Interviewer: How does a small helical binder grip a surface where exposed leucines and prolines lie among charged arginines? That is the problem posed by this CYTH domain-containing protein from Eubacteriales.

The target sequence is: MEREFKWQIANPADFDRIAESDAVQPLVQSSGTTEMEAIYYDTFDGQLAKVRGGLRLRREDGECVVCLKLAPQEDFDGAFKAREEYECYAPDVRSGMLNLPSVGAPQEFCDEILKSDLMELGRTIFTRRTYQLAYQGCTCELAFDTGKITHRGRISPICEMELELKDGSTDDFNTLALALQAKFSLRPQPLSKLARMLRL

The starting binder is: MTLLEQAKELMEKIVENEDEDLFEELSDLMAEILDDPDALDKMAASGSIALSGFANYIDYFVYYSPDVITMNDVKKSLKYLKEII

A model of the two together, with the target as the first chain:
Amino acid sequence: MEREFKWQIANPADFDRIAESDAVQPLVQSSGTTEMEAIYYDTFDGQLAKVRGGLRLRREDGECVVCLKLAPQEDFDGAFKAREEYECYAPDVRSGMLNLPSVGAPQEFCDEILKSDLMELGRTIFTRRTYQLAYQGCTCELAFDTGKITHRGRISPICEMELELKDGSTDDFNTLALALQAKFSLRPQPLSKLARMLRL
Amino acid sequence: MTLLEQAKELMEKIVENEDEDLFEELSDLMAEILDDPDALDKMAASGSIALSGFANYIDYFVYYSPDVITMNDVKKSLKYLKEII
Repeated sequence: MEREFKWQIANPADFDRIAESDAVQPLVQSSGTTEMEAIYYDTFDGQLAKVRGGLRLRREDGECVVCLKLAPQEDFDGAFKAREEYECYAPDVRSGMLNLPSVGAPQEFCDEILKSDLMELGRTIFTRRTYQLAYQGCTCELAFDTGKITHRGRISPICEMELELKDGSTDDFNTLALALQAKFSLRPQPLSKLARMLRL
Repeated sequence: MTLLEQAKELMEKIVENEDEDLFEELSDLMAEILDDPDALDKMAASGSIALSGFANYIDYFVYYSPDVITMNDVKKSLKYLKEII
């Protein structure tokens, strides 16, 4: 499970203002930019939608990753992301689904999905700027995403900021996140990109 | 009454009465909170780390059907919301 904060950003120009601020710049260890594209899939009769799961093929820097997200099997604690996530490298979504049980995905569920053709639902296309931060007893990744979500011919913009704990003190991570939120008057973004896609 | 206060009252009613028939109404109310900038700003203004937990439950209740949601999920979501308001 992962710990993160996610915020809406009204204007992409604010990415530079935040990243170059006295609150962030001294913490930066490295930075990068990734072009991210994901295609989301379901069966014709919506088997993933019936369980509110997500299946995507993601391309980042020439690598293809298939990701399956499912509802948690056990108690959910809102302090962490609750979804069960299974990922593997694969050139297409069907070959990925064949391999996902090897990384813990439910075999019977994957076999059931594979009985049907997988159809494209929609896409996310965005640029992610990342900064690896060291703050007190923790390391974390600051990410700025700009792009779009498409579903059924409808489009929603992506413009958001995330802070994700990578290692170390949860208390220090929380302190940094709340300090950034207060300093820049950031508004929370509760929804994942998939959840936003499904609501279009 | 604010959307966050409405959510608190609804979750209290659900927990007290063990009334799972209201999970759909709760999910609808969470979707309203999600779409209300003033509600999201109030969550952030609390300065509490509980906002992260509550935001994750907004996502969870909007994303998953009532059949997946449990009474324990409602209890935990209510705990986080009380720390915010």

Designer: It has to cover greasy patches while satisfying the polar groups beside them. Every structure and binding outcome here is computed, not measured.

Interviewer: Does a candidate with glutamine in place of the binder's Asn56 bind better or worse?

Designer: Neither; it is predicted to be about the same. This fourth-helix position trades a hydrogen bond to the target's Gly78 backbone for contact with Phe76. The parent, meaning the best design so far, stays unchanged.

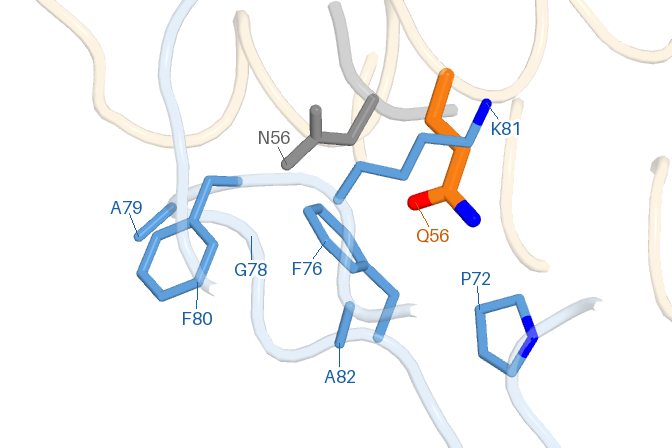
Glutamine (orange) in place of Asn56 (gray), with target residues including Phe76 and Gly78 in blue. Only one of the repeated predictions is pictured each time, with dashes for its possible hydrogen bonds; a bond that most other predictions lack is treated as absent in the text.

Interviewer: How does valine in place of Asp59, with tryptophan in place of Val68, stack up?

Designer: Far behind the parent in the prediction, with no reliable bound arrangement. Asp59, on the fourth helix, pairs with the target's Arg83 and hydrogen-bonds to its Ser192 backbone, while the binder's loop residue Val68 has no consistent contact. Losing those bonds may hurt, but the edits aren't separated.

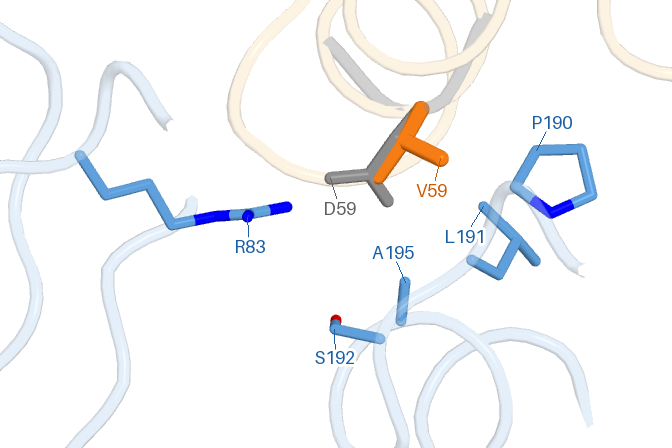
Valine in place of Asp59, overlaid on the parent's pose near target Arg83 and Ser192.

Interviewer: Could arginine in place of Pro37 give a tighter hold?

Designer: No, the modelled hold is looser. Both residues touch the target's Arg187 from the third helix, but arginine brings a like charge close, which probably repels it.

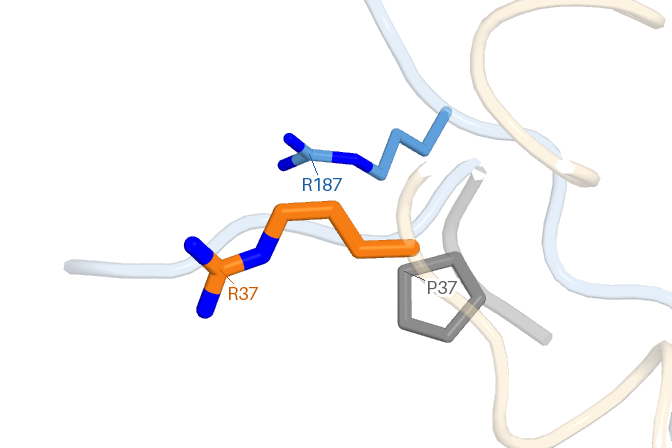
Arginine in place of Pro37, beside target Arg187.

Interviewer: Is serine in place of Ile49 better or worse?

Designer: Better; predicted binding improves, and this becomes the parent. Isoleucine, on the fourth helix, touches the target's Asn174 and Leu178. Serine keeps only Asn174, while the binder's Ser52 gains a hydrogen bond to the target's Glu4 backbone. A smaller side chain may let the helix settle more comfortably.

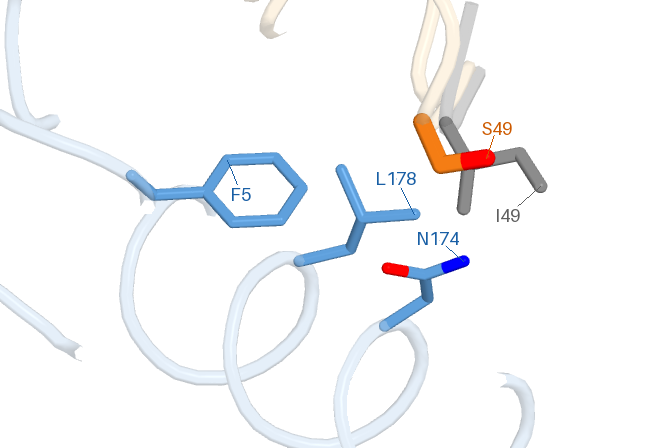
Serine in place of Ile49, near target Asn174 and Leu178.

Interviewer: How does aspartate in place of Pro37 compare with that parent?

Designer: Roughly level, as computed. It keeps proline's contact with the target's Arg187 and adds a salt bridge, but exposed charge pairs often gain little over contact with water. Proline stays.

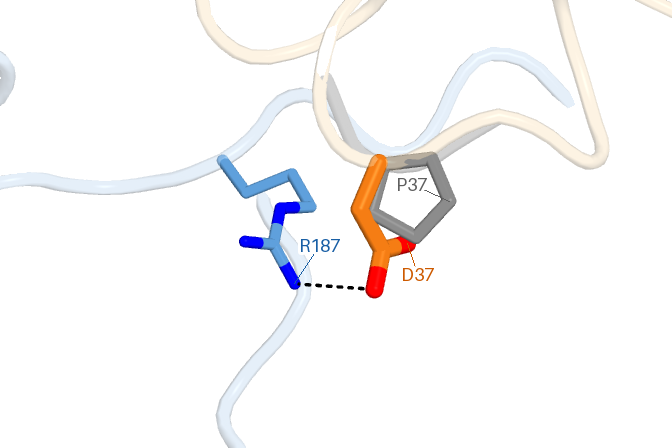
Aspartate in place of Pro37, beside target Arg187.

Interviewer: Could methionine in place of Leu51, with leucine in place of Tyr60, tighten the hold?

Designer: No, a much looser hold is predicted, and the binder shifts. On the fourth helix, position 51 leaves the target's Phe5 and Pro188 for Gln189 and Pro190. Position 60 loses its hydrogen bond to the target's Arg52 and meets Arg83 instead. This candidate can't tell us which edit is responsible.

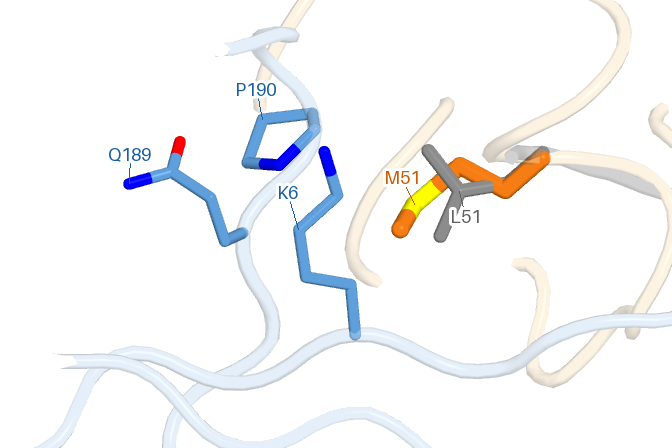
Methionine in place of Leu51, with the parent overlaid on the new pose, near target Gln189 and Pro190.

Interviewer: Suppose I'm considering ordering glutamate in place of Leu40. Better or worse?

Designer: Far worse in the prediction. Leu40 reaches from the third helix to the target's Arg187 and Pro190, and with glutamate no dependable pose emerges. Burying a charge there probably costs more than the nearby arginine can repay.

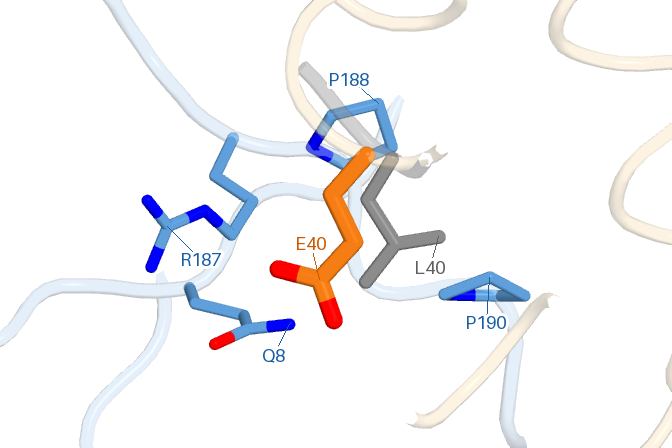
Glutamate in place of Leu40, overlaid on the parent's pose near target Arg187 and Pro190.

Interviewer: Where does glutamine in place of Asn56 stand, now that the parent carries Ser49?

Designer: Again roughly level in predicted binding. Its contact moves from the target's Lys81 to Phe80, apparently an even trade, so asparagine stays.

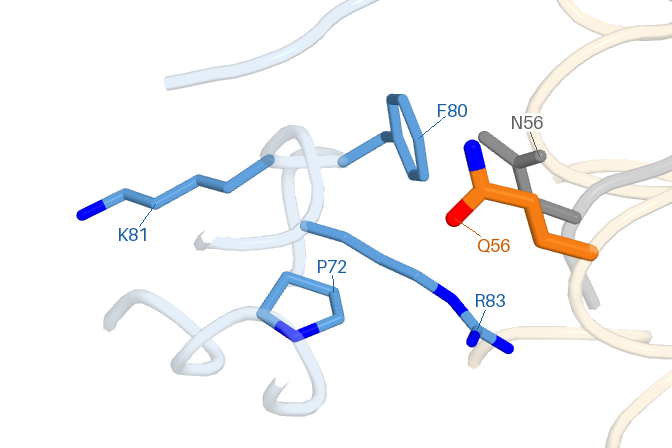
Glutamine in place of Asn56, near target Phe80 and Lys81.

Interviewer: Might asparagine in place of Ser49 strengthen the grip?

Designer: No, the computed grip is far weaker. Both residues touch the target's Asn174, so the contacts don't explain the drop. Since isoleucine also trails serine, I suspect size matters.

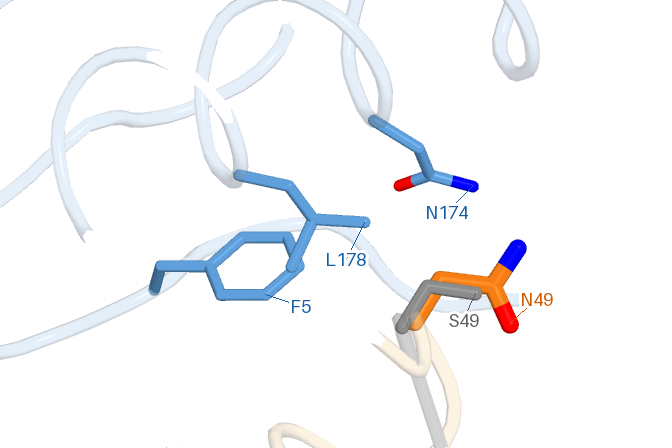
Asparagine in place of Ser49, near target Asn174 and Leu178.

Interviewer: Does lysine in place of Asp59 help or hurt?

Designer: It hurts; predicted binding drops sharply. Aspartate rests against the target's Leu191 and accepts a hydrogen bond from its Ser192 backbone. Lysine loses both and puts a positive charge near the target's Arg83, probably adding repulsion.

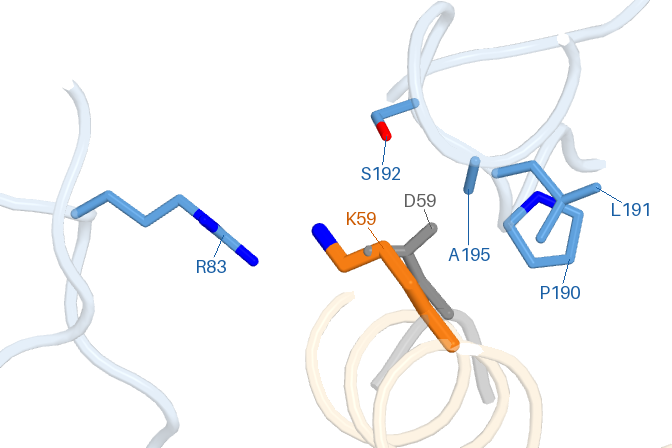
Lysine in place of Asp59, near target Arg83, Leu191 and Ser192.

Interviewer: How does tyrosine in place of Asp59 measure up?

Designer: Far behind, as modelled. Aspartate's contacts with the target's Leu191 and Ser192 give way to an uncertain placement of the whole binder. A bulky ring seems a poor substitute for a short, charged hydrogen-bond acceptor.

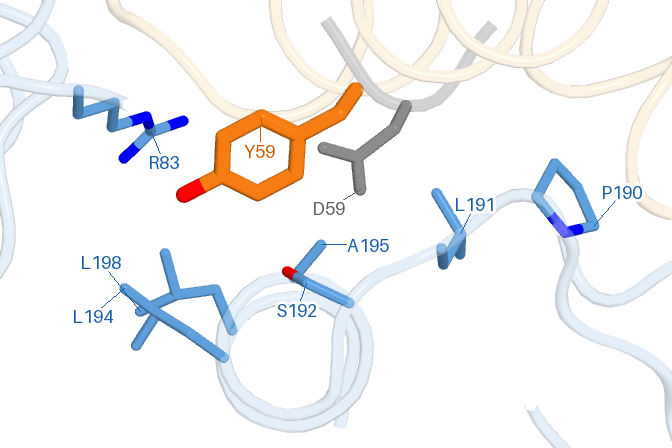
Tyrosine in place of Asp59, near target Arg83, Leu191 and Ser192.

Interviewer: Could glutamine in place of Leu51 give a tighter hold?

Designer: Yes, a tighter hold is predicted, and the edit joins Ser49 in the parent. Glutamine keeps leucine's contact with the target's Phe5, gives up Pro188 and hydrogen-bonds to Gln181. This spot appears to suit a carbon stem with a polar tip.

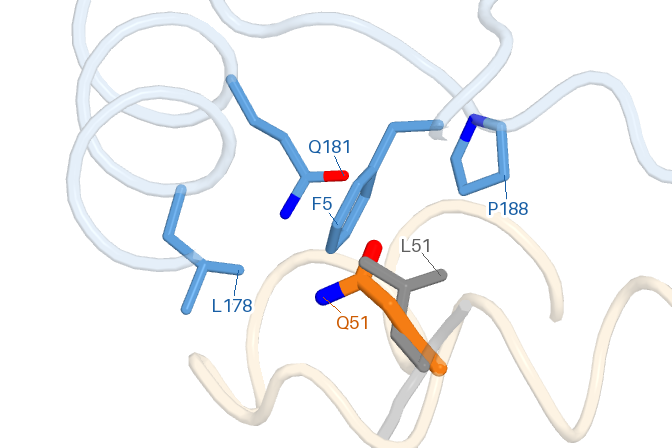
Glutamine in place of Leu51, near target Phe5, Gln181 and Pro188.

Interviewer: Is leucine in place of Tyr60 better or worse by itself?

Designer: Neither; expected binding is about the same. Tyrosine only grazes the target's Arg52 in this parent, so there is probably little to lose. Leucine rests against that arginine, but the parent is unchanged.

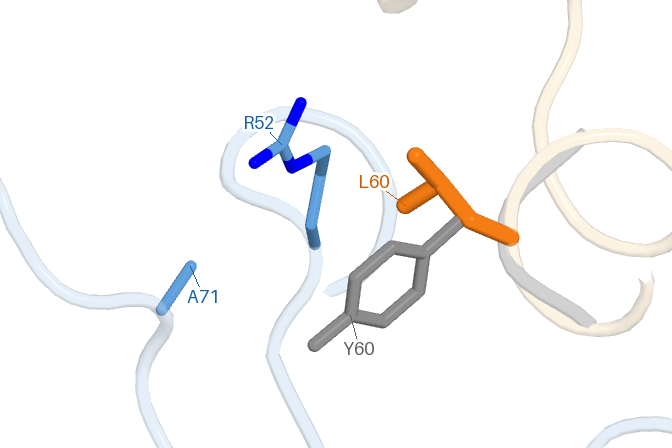
Leucine in place of Tyr60, near target Arg52 and Ala71.

Interviewer: How does alanine in place of Leu34 rank when combined with leucine in place of Tyr60?

Designer: Ahead in the prediction, and both edits carry forward. On the second helix, Leu34 touches the target's Pro190, Leu191 and Arg199, whereas alanine keeps only Leu191. Position 60 still just brushes the target's Arg52, and the binder's Asp59 gains packing against target Ser192. Since Leu60 alone changes little, alanine probably drives the gain, perhaps by easing crowding.

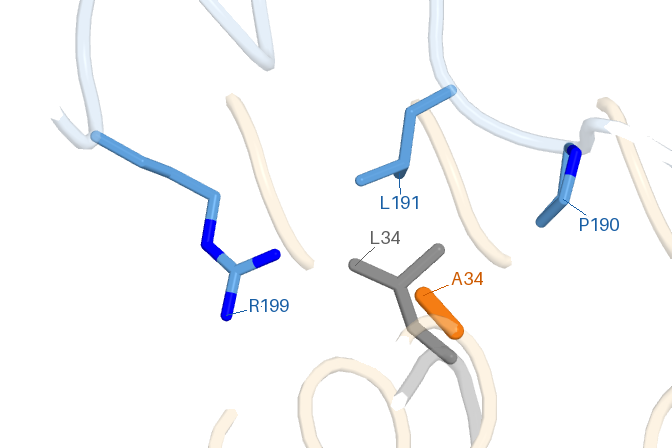
Alanine in place of Leu34, near target Pro190, Leu191 and Arg199.

Interviewer: Would glutamate in place of Tyr57 firm up the hold?

Designer: No, the modelled hold stays similar. Neither side chain makes a lasting target contact from this fourth-helix position in this comparison, and tyrosine remains.

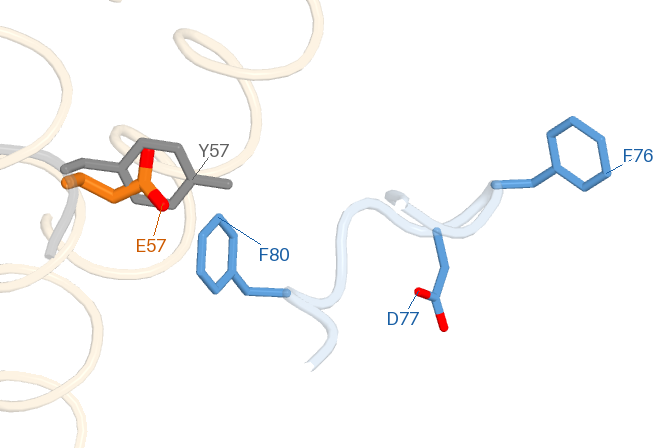
Glutamate in place of Tyr57, near target Phe76, Asp77 and Phe80.

Interviewer: Does alanine in place of Ser49 bind better or worse?

Designer: About the same, by prediction. Both touch the target's Asn174, which suggests that smallness matters more than the hydroxyl. Serine stays.

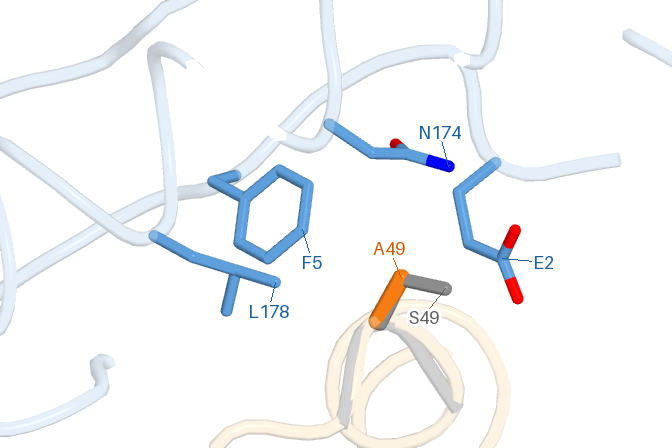
Alanine in place of Ser49, near target Asn174 and Leu178.

Interviewer: How does leucine in place of both Gly53 and Tyr63 stack up?

Designer: Ahead in computed binding, making it the new parent. Both sit on the fourth helix. Leu53 reaches the target's Arg3, where glycine has no stable contact, and Leu63 keeps the target's Leu194 and Ala195 but loses Leu198. The binder's Leu60 also settles against target Arg52. Replacing glycine may steady the helix, but neither edit can take the credit alone.

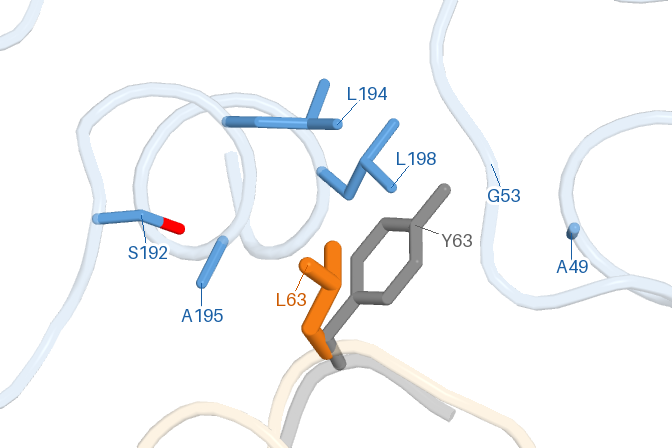
Leucine in place of Tyr63, near target Leu194, Ala195 and Leu198.

Interviewer: Could asparagine in place of Ala44, with valine in place of Leu53, hold more tightly?

Designer: No, the predicted hold is similar, so neither is kept. On the third helix, Ala44 touches the target's Gln181 and Pro188, bonding to Gln181 through its own backbone. Asparagine keeps those partners and adds a hydrogen bond to the target's Leu186 backbone. Valine loses the target's Arg3 and only skims Phe80, so a gain and a loss may cancel.

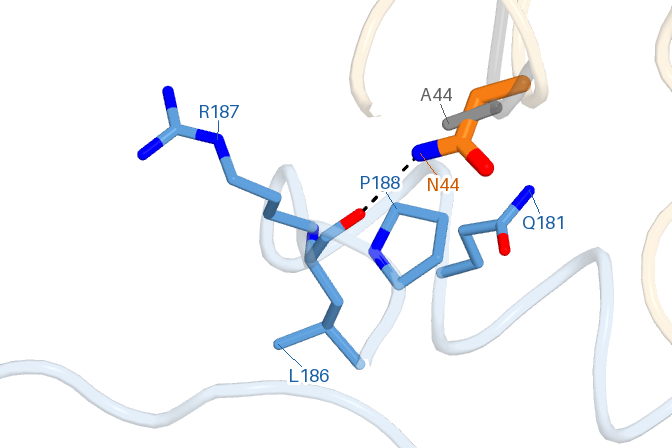
Asparagine in place of Ala44, near target Gln181, Leu186 and Pro188.

Interviewer: Which candidate ranks best overall?

Designer: The one carrying Ala34, Ser49, Gln51, Leu53, Leu60 and Leu63. It is predicted to bind far better than the start, with a confidently modelled interface.

Its sequence is: MTLLEQAKELMEKIVENEDEDLFEELSDLMAEIADDPDALDKMAASGSSAQSLFANYIDLFVLYSPDVITMNDVKKSLKYLKEII

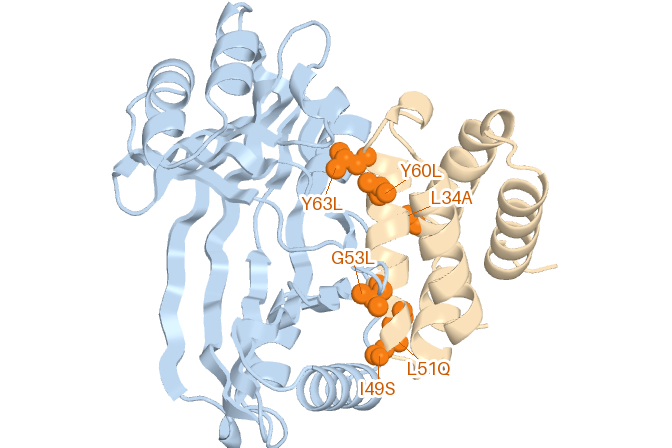
The whole final complex, with the target pale blue, the binder pale orange and side chains that differ from the start as orange spheres.

Interviewer: So what does this target want from a binder?

Designer: The predictions favor aspartate at binder position 59, bonded to the target's Ser192, and leucine at 40, against the target's Arg187 and Pro190. Around them, the binder's Ala55, Ile58 and Val62 cover the target's Pro190 and Leu191, while binder Asp35 and Asp41 pair with target Arg199 and Arg187, although no edit tests those five positions.

They also favor serine or alanine at 49, glutamine at 51 to reach the target's Gln181, and probably alanine at 34. Leucines at 53 and 63 are favored as a pair, while 56, 57 and 60 tolerate the single edits tried. They argue against positive charge at 37 or 59, near the target's arginines, and against tyrosine at 59, glutamate at 40 and larger side chains at 49.